# Editing a minibinder against a Plasmodiophoridae UBC domain

The site on this target, a UBC core domain-containing protein from Plasmodiophoridae, poses a problem of mixed chemistry. A helix and nearby loops present leucine, isoleucine and phenylalanine side chains among glutamates and an asparagine. Covering the nonpolar groups is generally favorable, but taking water away from their polar neighbors has a cost.

Target sequence: MTDNYVVPRNFKLLEELESGEKGISSGKHAGWVSYGVDGDDILLTNWNATIILGERIYSLKVVAGPNYPMKPPEVRFVTKIALPQYVDAKGMVTSQLPAIARWKPSMGIADVLCSLREAMAGTSRIPQPPPDATF

Starting binder, 65 residues: RAEEVARELKEREGVERAFVFPNGDLVLLFKDGRKALLDIETGRQYPLSDRLFRIALRFTIGEIQ

Modelled complex:
Amino acid sequence: MTDNYVVPRNFKLLEELESGEKGISSGKHAGWVSYGVDGDDILLTNWNATIILGERIYSLKVVAGPNYPMKPPEVRFVTKIALPQYVDAKGMVTSQLPAIARWKPSMGIADVLCSLREAMAGTSRIPQPPPDATF
Amino acid sequence: RAEEVARELKEREGVERAFVFPNGDLVLLFKDGRKALLDIETGRQYPLSDRLFRIALRFTIGEIQ
């Protein structure tokens, strides 16, 4: 039954903080994705993330709401990107992203960021804004 | 509520120190050196490594005596 497989929000986010500060250490996104808590947010709600793709560095904000991990995190770009299938005009990552569309409570912030990096790599032919532009 | 659970654990389960998260979950240090997070809603305990224990303490709001 699914309720026996969902760890408490605090435990999950603490593990994610440990992993995210070290960065992704395996797989094709290793070294290119990192994340951590924004400042001293005692509730573990507001996070910063970085995705590196090619020569570009993308800063993102992640919100782990009170119902996380039953609901996926909210993710938005600070660094501007043209990825209209998955990122709206305000920089918000949409529910079309595979990791969000098929969210399971066993998944985490890393799964969303890696899914996002995969999508970014698959559509690199789209003309991109200047690297220093922001939303 | 977290206070009652922590006192019970100190009395009956070999807990030496207990720290509380804003939501009432507990970070436990056992007399034998084990560390765990207690989910206050279910009473279930999850082992913590030494590193994760140190990280967890950053987000607690106090120690229960």

All structures and binding outcomes here are computed, and none is measured. Each mutant is made from and compared with the template, meaning the best design so far. Edits are always to the binder.

## Leu37→Ile/Tyr46→Arg/Arg58→Trp

Leu37→Ile/Tyr46→Arg/Arg58→Trp is predicted to weaken binding greatly. In the template, strand residues Leu37 and Tyr46 both cover target Phe11, while Arg58 only grazes target Leu17 and Glu21. The mutant cannot be placed reliably on the target. A charge beside the Phe11 ring may be unfavorable, but the effects of the three edits cannot be separated.

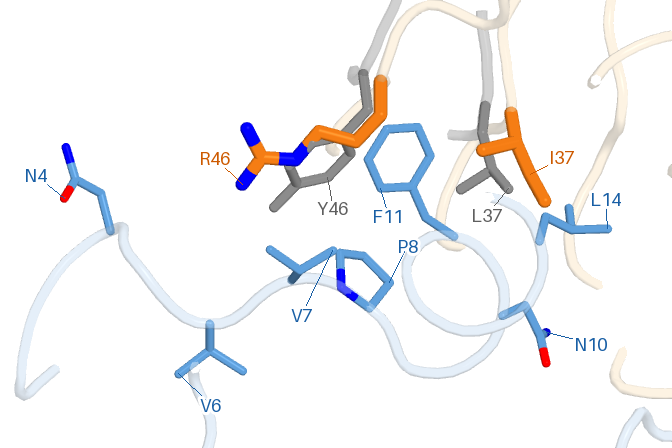
Tyr46→Arg and Leu37→Ile near target Pro8, Asn10 and Phe11, with old side chains gray, new ones orange and target residues blue. Throughout, dashed lines are the polar contacts of just the one model drawn; some don't hold up in repeat predictions, and the text doesn't count them.

## Leu52→Ala/Ile55→Val/Arg58→Ile

Predicted binding weakens sharply with Leu52→Ala/Ile55→Val/Arg58→Ile. All three sit in the binder's second helix, where Leu52 lies against target Leu14, Glu15 and Glu18, and Ile55 also meets Glu18. No dependable complex emerges. Shortening these two side chains plausibly leaves gaps between the helices, though the edit at 58 may contribute.

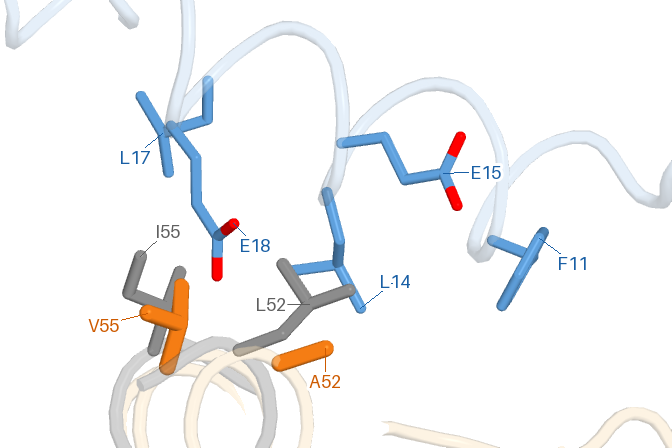
Leu52→Ala and Ile55→Val opposite target Leu14, Glu15 and Glu18.

## Phe21→Tyr

Phe21→Tyr is predicted to weaken binding. This first-strand residue keeps its contact with target Asn10 and adds Leu14. Elsewhere, binder Tyr46 gains target Tyr5, and binder Leu37 loses Asn10. The added hydroxyl may disturb the fit around that asparagine, although the contacts do not settle the cause.

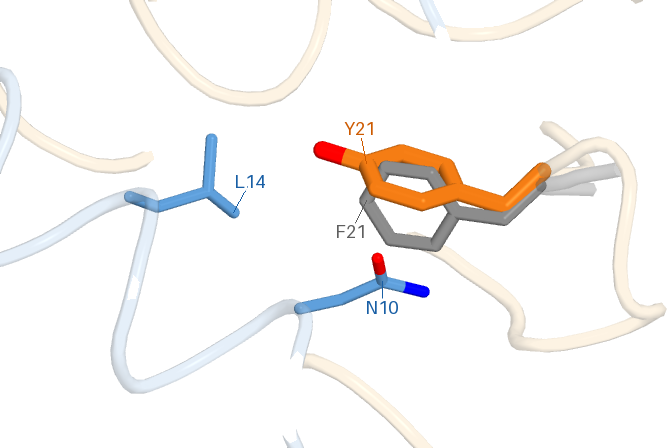
Phe21→Tyr beside target Asn10 and Leu14.

## Phe21→Trp/Asp39→Asn/Arg51→Leu

Together, Phe21→Trp/Asp39→Asn/Arg51→Leu are expected to weaken binding severely. In the template, Phe21 touches target Asn10, Asp39 touches target Pro8, and Arg51 forms a salt bridge with target Glu18. The mutant enlarges a ring and removes two charges at once, and its placement is too uncertain to show which matters.

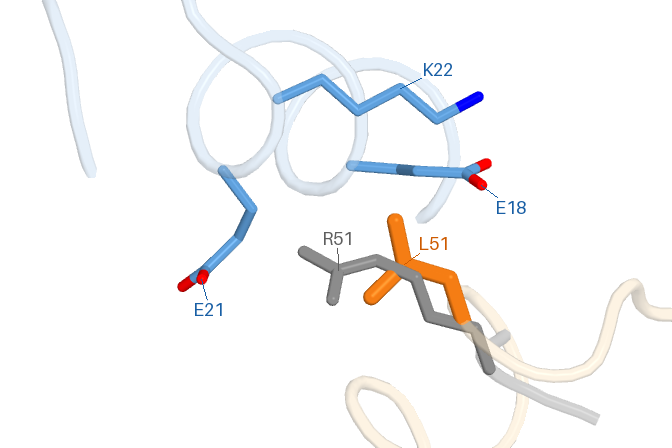
Arg51→Leu near target Glu18, Glu21 and Lys22.

## Thr60→Ser

Thr60→Ser is predicted to weaken binding greatly. The loop threonine only brushes target Ile42, yet removing its methyl group leaves no reliable bound arrangement. The contacts do not explain this. One possibility is that threonine helps shape the loop following binder Phe59.

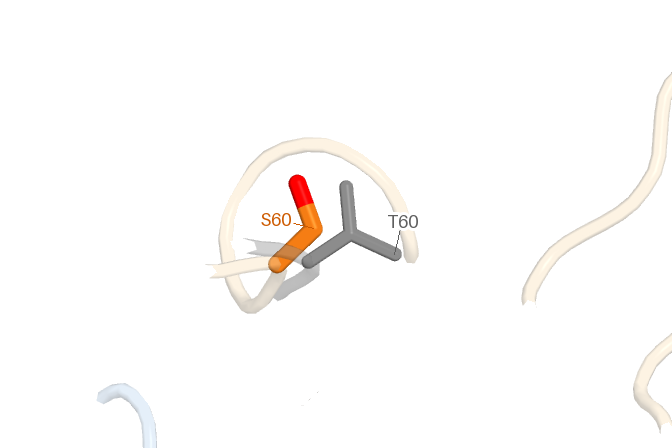
Thr60→Ser, with no target residue near enough to be drawn.

## Phe21→Leu

With Phe21→Leu, modelled binding becomes much weaker. A smaller, branched side chain replaces the ring resting on target Asn10, and the binder's position becomes uncertain. Since tyrosine also does worse, the site may prefer the flat, unsubstituted ring of phenylalanine.

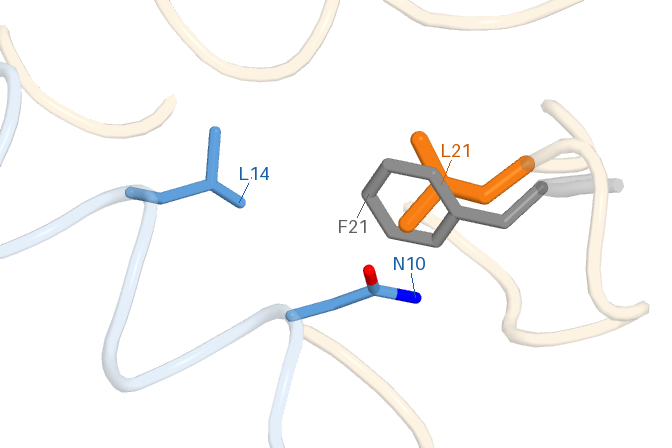
Phe21→Leu next to target Asn10 and Leu14.

## Pro22→Met/Arg58→Tyr/Phe59→Asp

A large weakening of predicted binding follows Pro22→Met/Arg58→Tyr/Phe59→Asp. Binder Pro22 normally rests on target Ile42 and Leu43, while Phe59 sits among target Leu14, Leu17, Ile42 and Leu44. The mutant yields no trustworthy complex. Burying aspartate among those hydrocarbons is probably costly, but the other edits could share the blame.

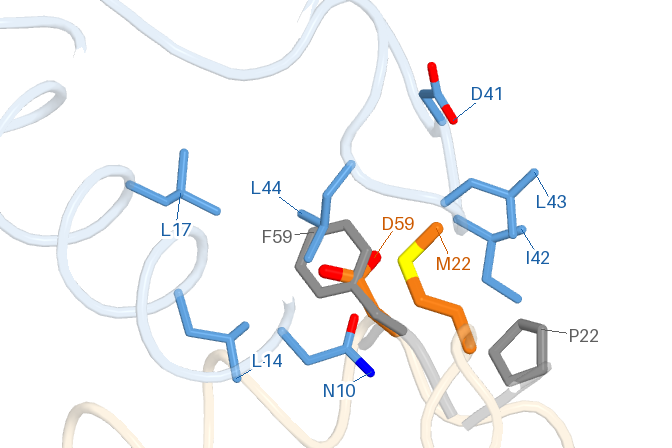
Phe59→Asp and Pro22→Met, with the mutant laid onto the template's pose, near target Leu14, Leu17, Ile42, Leu43 and Leu44.

## Leu52→Ile

Leu52→Ile leaves predicted binding about the same. Isoleucine meets target Leu14, Glu15 and Glu18 just as leucine does, suggesting that this helix position tolerates different branching when nonpolar volume is preserved. The starting design remains the template.

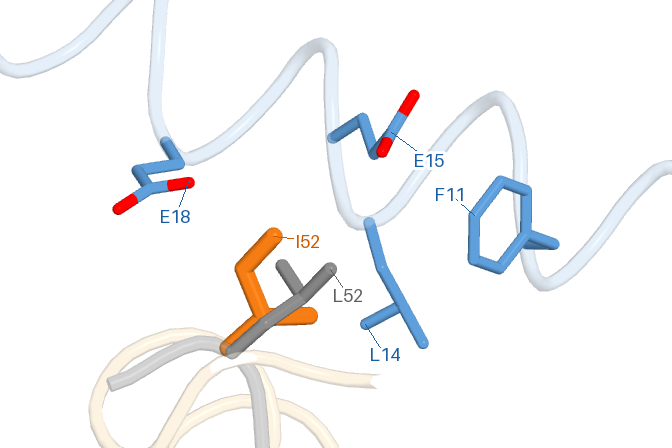
Leu52→Ile facing target Phe11, Leu14, Glu15 and Glu18.

## Tyr46→Phe

Tyr46→Phe is predicted to strengthen binding. The ring, on the fourth strand, stays against target Val7, Pro8 and Phe11, and in this model also reaches Tyr5. Dropping the hydroxyl plausibly suits this largely nonpolar patch, where a polar group could lose water without finding a partner. Phe46 enters the template.

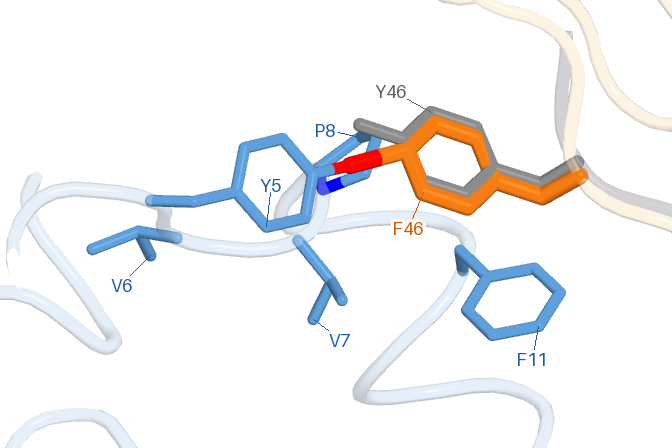
Tyr46→Phe beside target Tyr5, Val7, Pro8 and Phe11.

## Leu37→Phe

Modelled binding strengthens with Leu37→Phe. In the current template, this third-strand leucine touches target Pro8, Asn10 and Phe11. Phenylalanine keeps these and extends to target Leu14, while binder Phe21 shifts from Asn10 to Leu14. The larger ring probably fills the space against the target helix more completely. The template now carries Phe37 and Phe46.

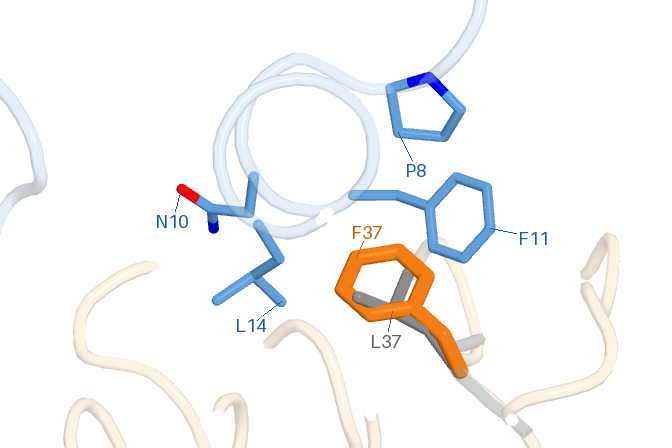
Leu37→Phe among target Pro8, Asn10, Phe11 and Leu14.

## Arg51→Ser

Arg51→Ser makes little difference to predicted binding. Arginine pairs with target Glu18 but also lies near the positively charged target Lys22. Serine hydrogen-bonds to Glu18 instead, and binder Leu52 gains target Phe11. Losing the salt bridge may be balanced by the new contacts and relief from repulsion. The template keeps Arg51.

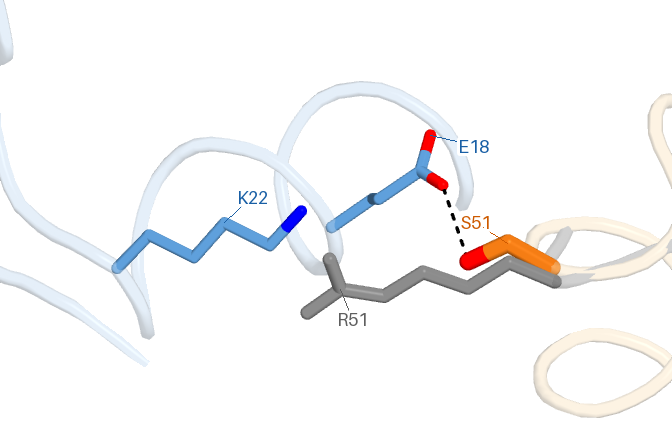
Arg51→Ser near target Glu18 and Lys22.

## Ile61→Val

Computed binding is essentially unchanged by Ile61→Val. On the fifth strand, isoleucine only skims target Ile42, whereas valine settles against it. This closer contact brings no evident benefit, and the edit is not carried forward.

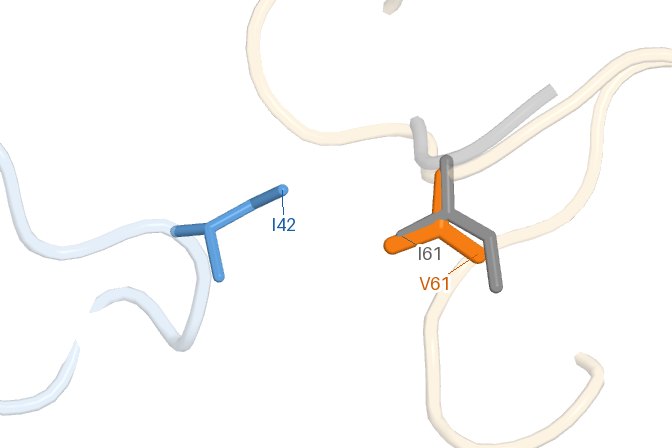
Ile61→Val beside target Ile42.

## Phe59→Tyr

Phe59→Tyr is predicted to weaken binding greatly. The ring still touches target Leu14, Leu17, Asp41, Ile42 and Leu44, losing only Val37. So small a change in contacts hardly accounts for the outcome. A likely inference is that this mostly nonpolar pocket has neither room nor a partner for a hydroxyl.

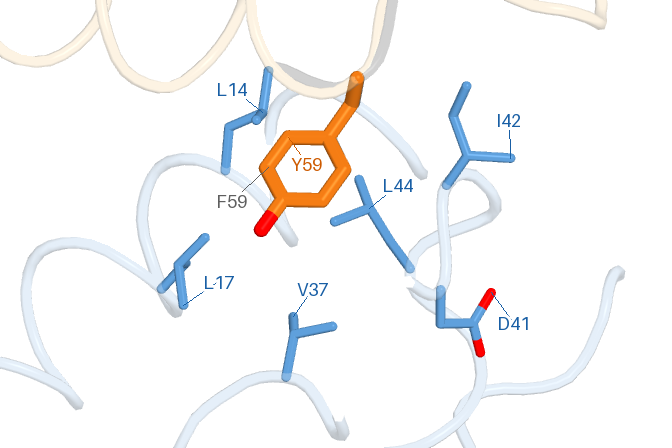
Phe59→Tyr among target Leu14, Leu17, Val37, Asp41, Ile42 and Leu44.

## Phe46→Ser/Arg51→Leu/Arg58→Gln

Much weaker binding is predicted for Phe46→Ser/Arg51→Leu/Arg58→Gln. The edits remove the ring covering target Pro8 and Phe11, the salt bridge to target Glu18, and a positive charge near target Glu21. The binder no longer takes a well-defined position. Uncovering the nonpolar patch is a plausible cause, but none of these edits is tested alone.

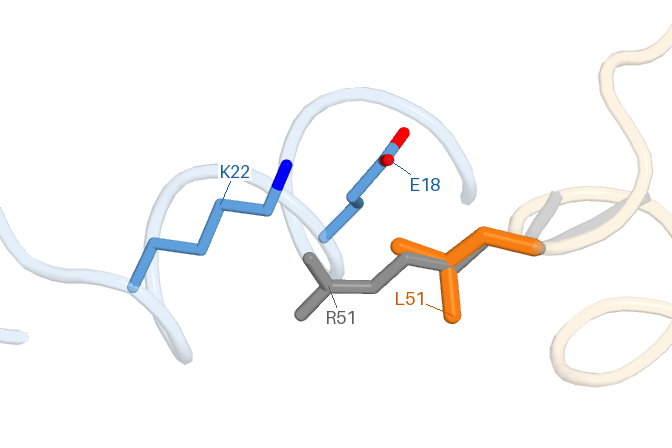
Arg51→Leu next to target Glu18 and Lys22.

## Phe19→Trp/Phe46→Ile/Arg51→Ser

Phe19→Trp/Phe46→Ile/Arg51→Ser is predicted to strengthen binding. Position 19, on the first strand, has no consistent target contact before or after. Ile46 covers target Pro8 and Phe11 as phenylalanine does. Ser51 trades the salt bridge with target Glu18 for a hydrogen bond and removes the charge near target Lys22, while binder Leu52 gains Phe11.

Arg51→Ser alone is about neutral, so the gain presumably involves one of the other edits or the combination. The contacts do not say which. All three join the template.

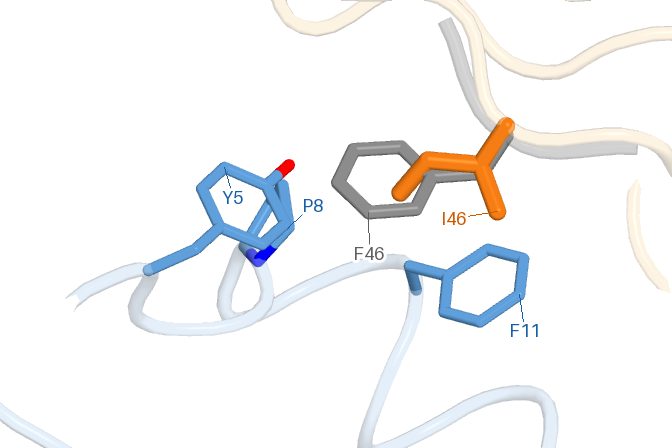
Phe46→Ile near target Tyr5, Pro8 and Phe11.

## Asp25→Pro

Asp25→Pro severely weakens predicted binding. Binder Asp25, on the second strand, and Asn23, in the preceding loop, both hydrogen-bond to target Asn10. Proline makes only glancing contact and both bonds disappear. New contacts from binder Phe21 to Asn10 and from Phe37 to target Leu14 do not compensate. Proline also lacks a backbone NH and may distort the strand.

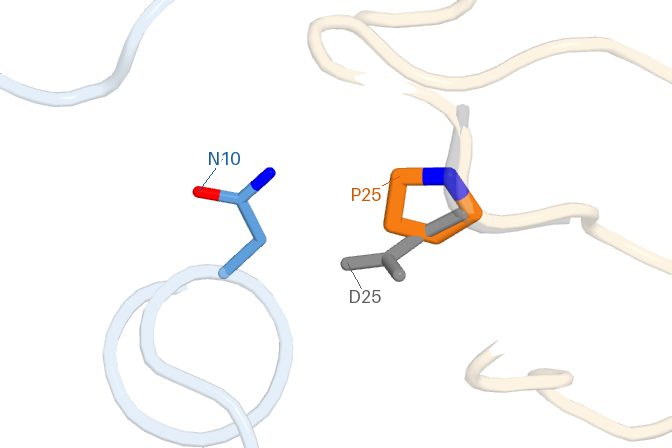
Asp25→Pro beside target Asn10.

## Ile55→Leu

Predicted binding holds steady with Ile55→Leu. Either side chain lies against target Leu17 and Glu18, so the isomers appear interchangeable here. Binder Phe21 gains target Asn10, and binder Asp39 hydrogen-bonds to target Tyr5, without a net advantage. The template retains Ile55.

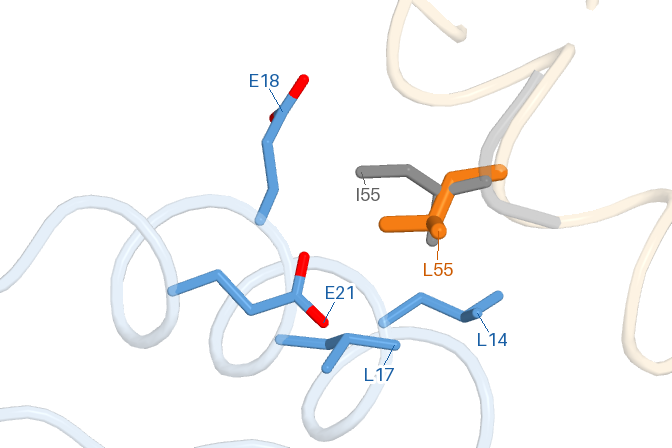
Ile55→Leu opposite target Leu14, Leu17, Glu18 and Glu21.

## Phe59→Ile

Phe59→Ile is expected to weaken binding. Isoleucine keeps target Leu14 and Leu44 but loses Leu17, Asp41 and Ile42, although binder Ile61 picks up Ile42 and Phe21 gains target Asn10. The shorter side chain seems to match the pocket's chemistry without filling it. Phe59 stays.

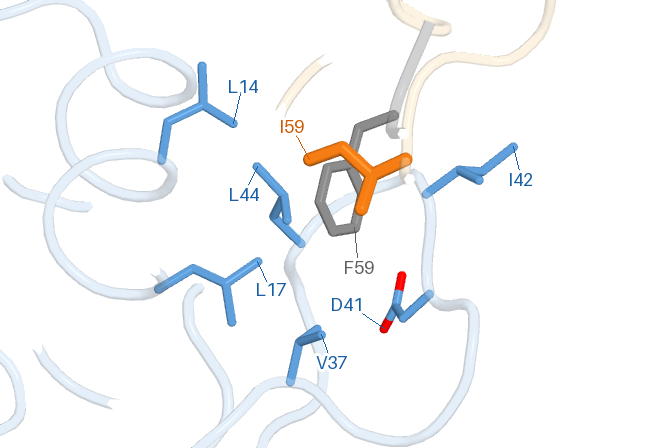
Phe59→Ile among target Leu14, Leu17, Asp41, Ile42 and Leu44.

## The resulting design: Phe19→Trp/Leu37→Phe/Tyr46→Ile/Arg51→Ser

The best design carries Phe19→Trp/Leu37→Phe/Tyr46→Ile/Arg51→Ser, with position 46 passing through phenylalanine on the way. It is predicted to bind far more strongly than the start, and its interface is modelled with confidence.

Final sequence: RAEEVARELKEREGVERAWVFPNGDLVLLFKDGRKAFLDIETGRQIPLSDSLFRIALRFTIGEIQ

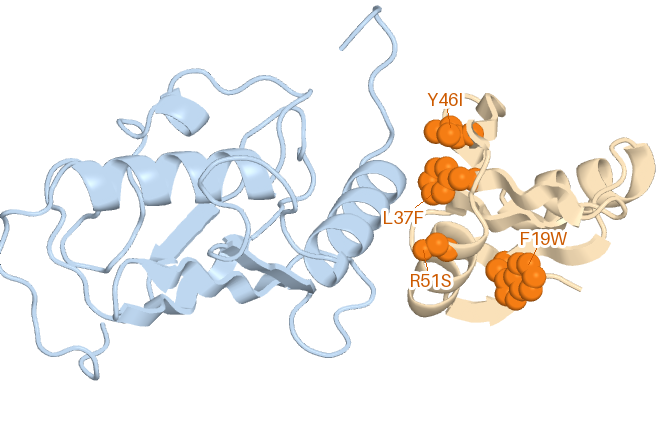
The whole final complex, with the target pale blue, the binder pale orange and side chains that differ from the start as orange spheres.

## What this target wants from a binder

The predictions favor close nonpolar cover of two neighboring areas. For the pocket formed by target Leu14, Leu17, Ile42 and Leu44, they prefer phenylalanine at binder position 59, with Pro22 resting on the adjacent target loop. Over target Pro8 and Phe11, they favor phenylalanine at 37 and a nonpolar residue, phenylalanine or isoleucine, at 46. Along the target helix around Leu14, they favor phenylalanine at 21 and accept leucine or isoleucine at 52 and 55.

The favored design also gives the target's polar groups partners. Binder Asn23 and Asp25 hydrogen-bond to target Asn10, and either serine or arginine at 51 can engage target Glu18. Binder Arg58 forms a salt bridge with target Glu21 in the final model, though its contribution, like that of binder Trp19, is never isolated.

The predictions argue against tyrosine at 21, 46 or 59, against leucine at 21 or isoleucine at 59, and against proline at 25. They also favor keeping binder Thr60, despite how little of the target it touches.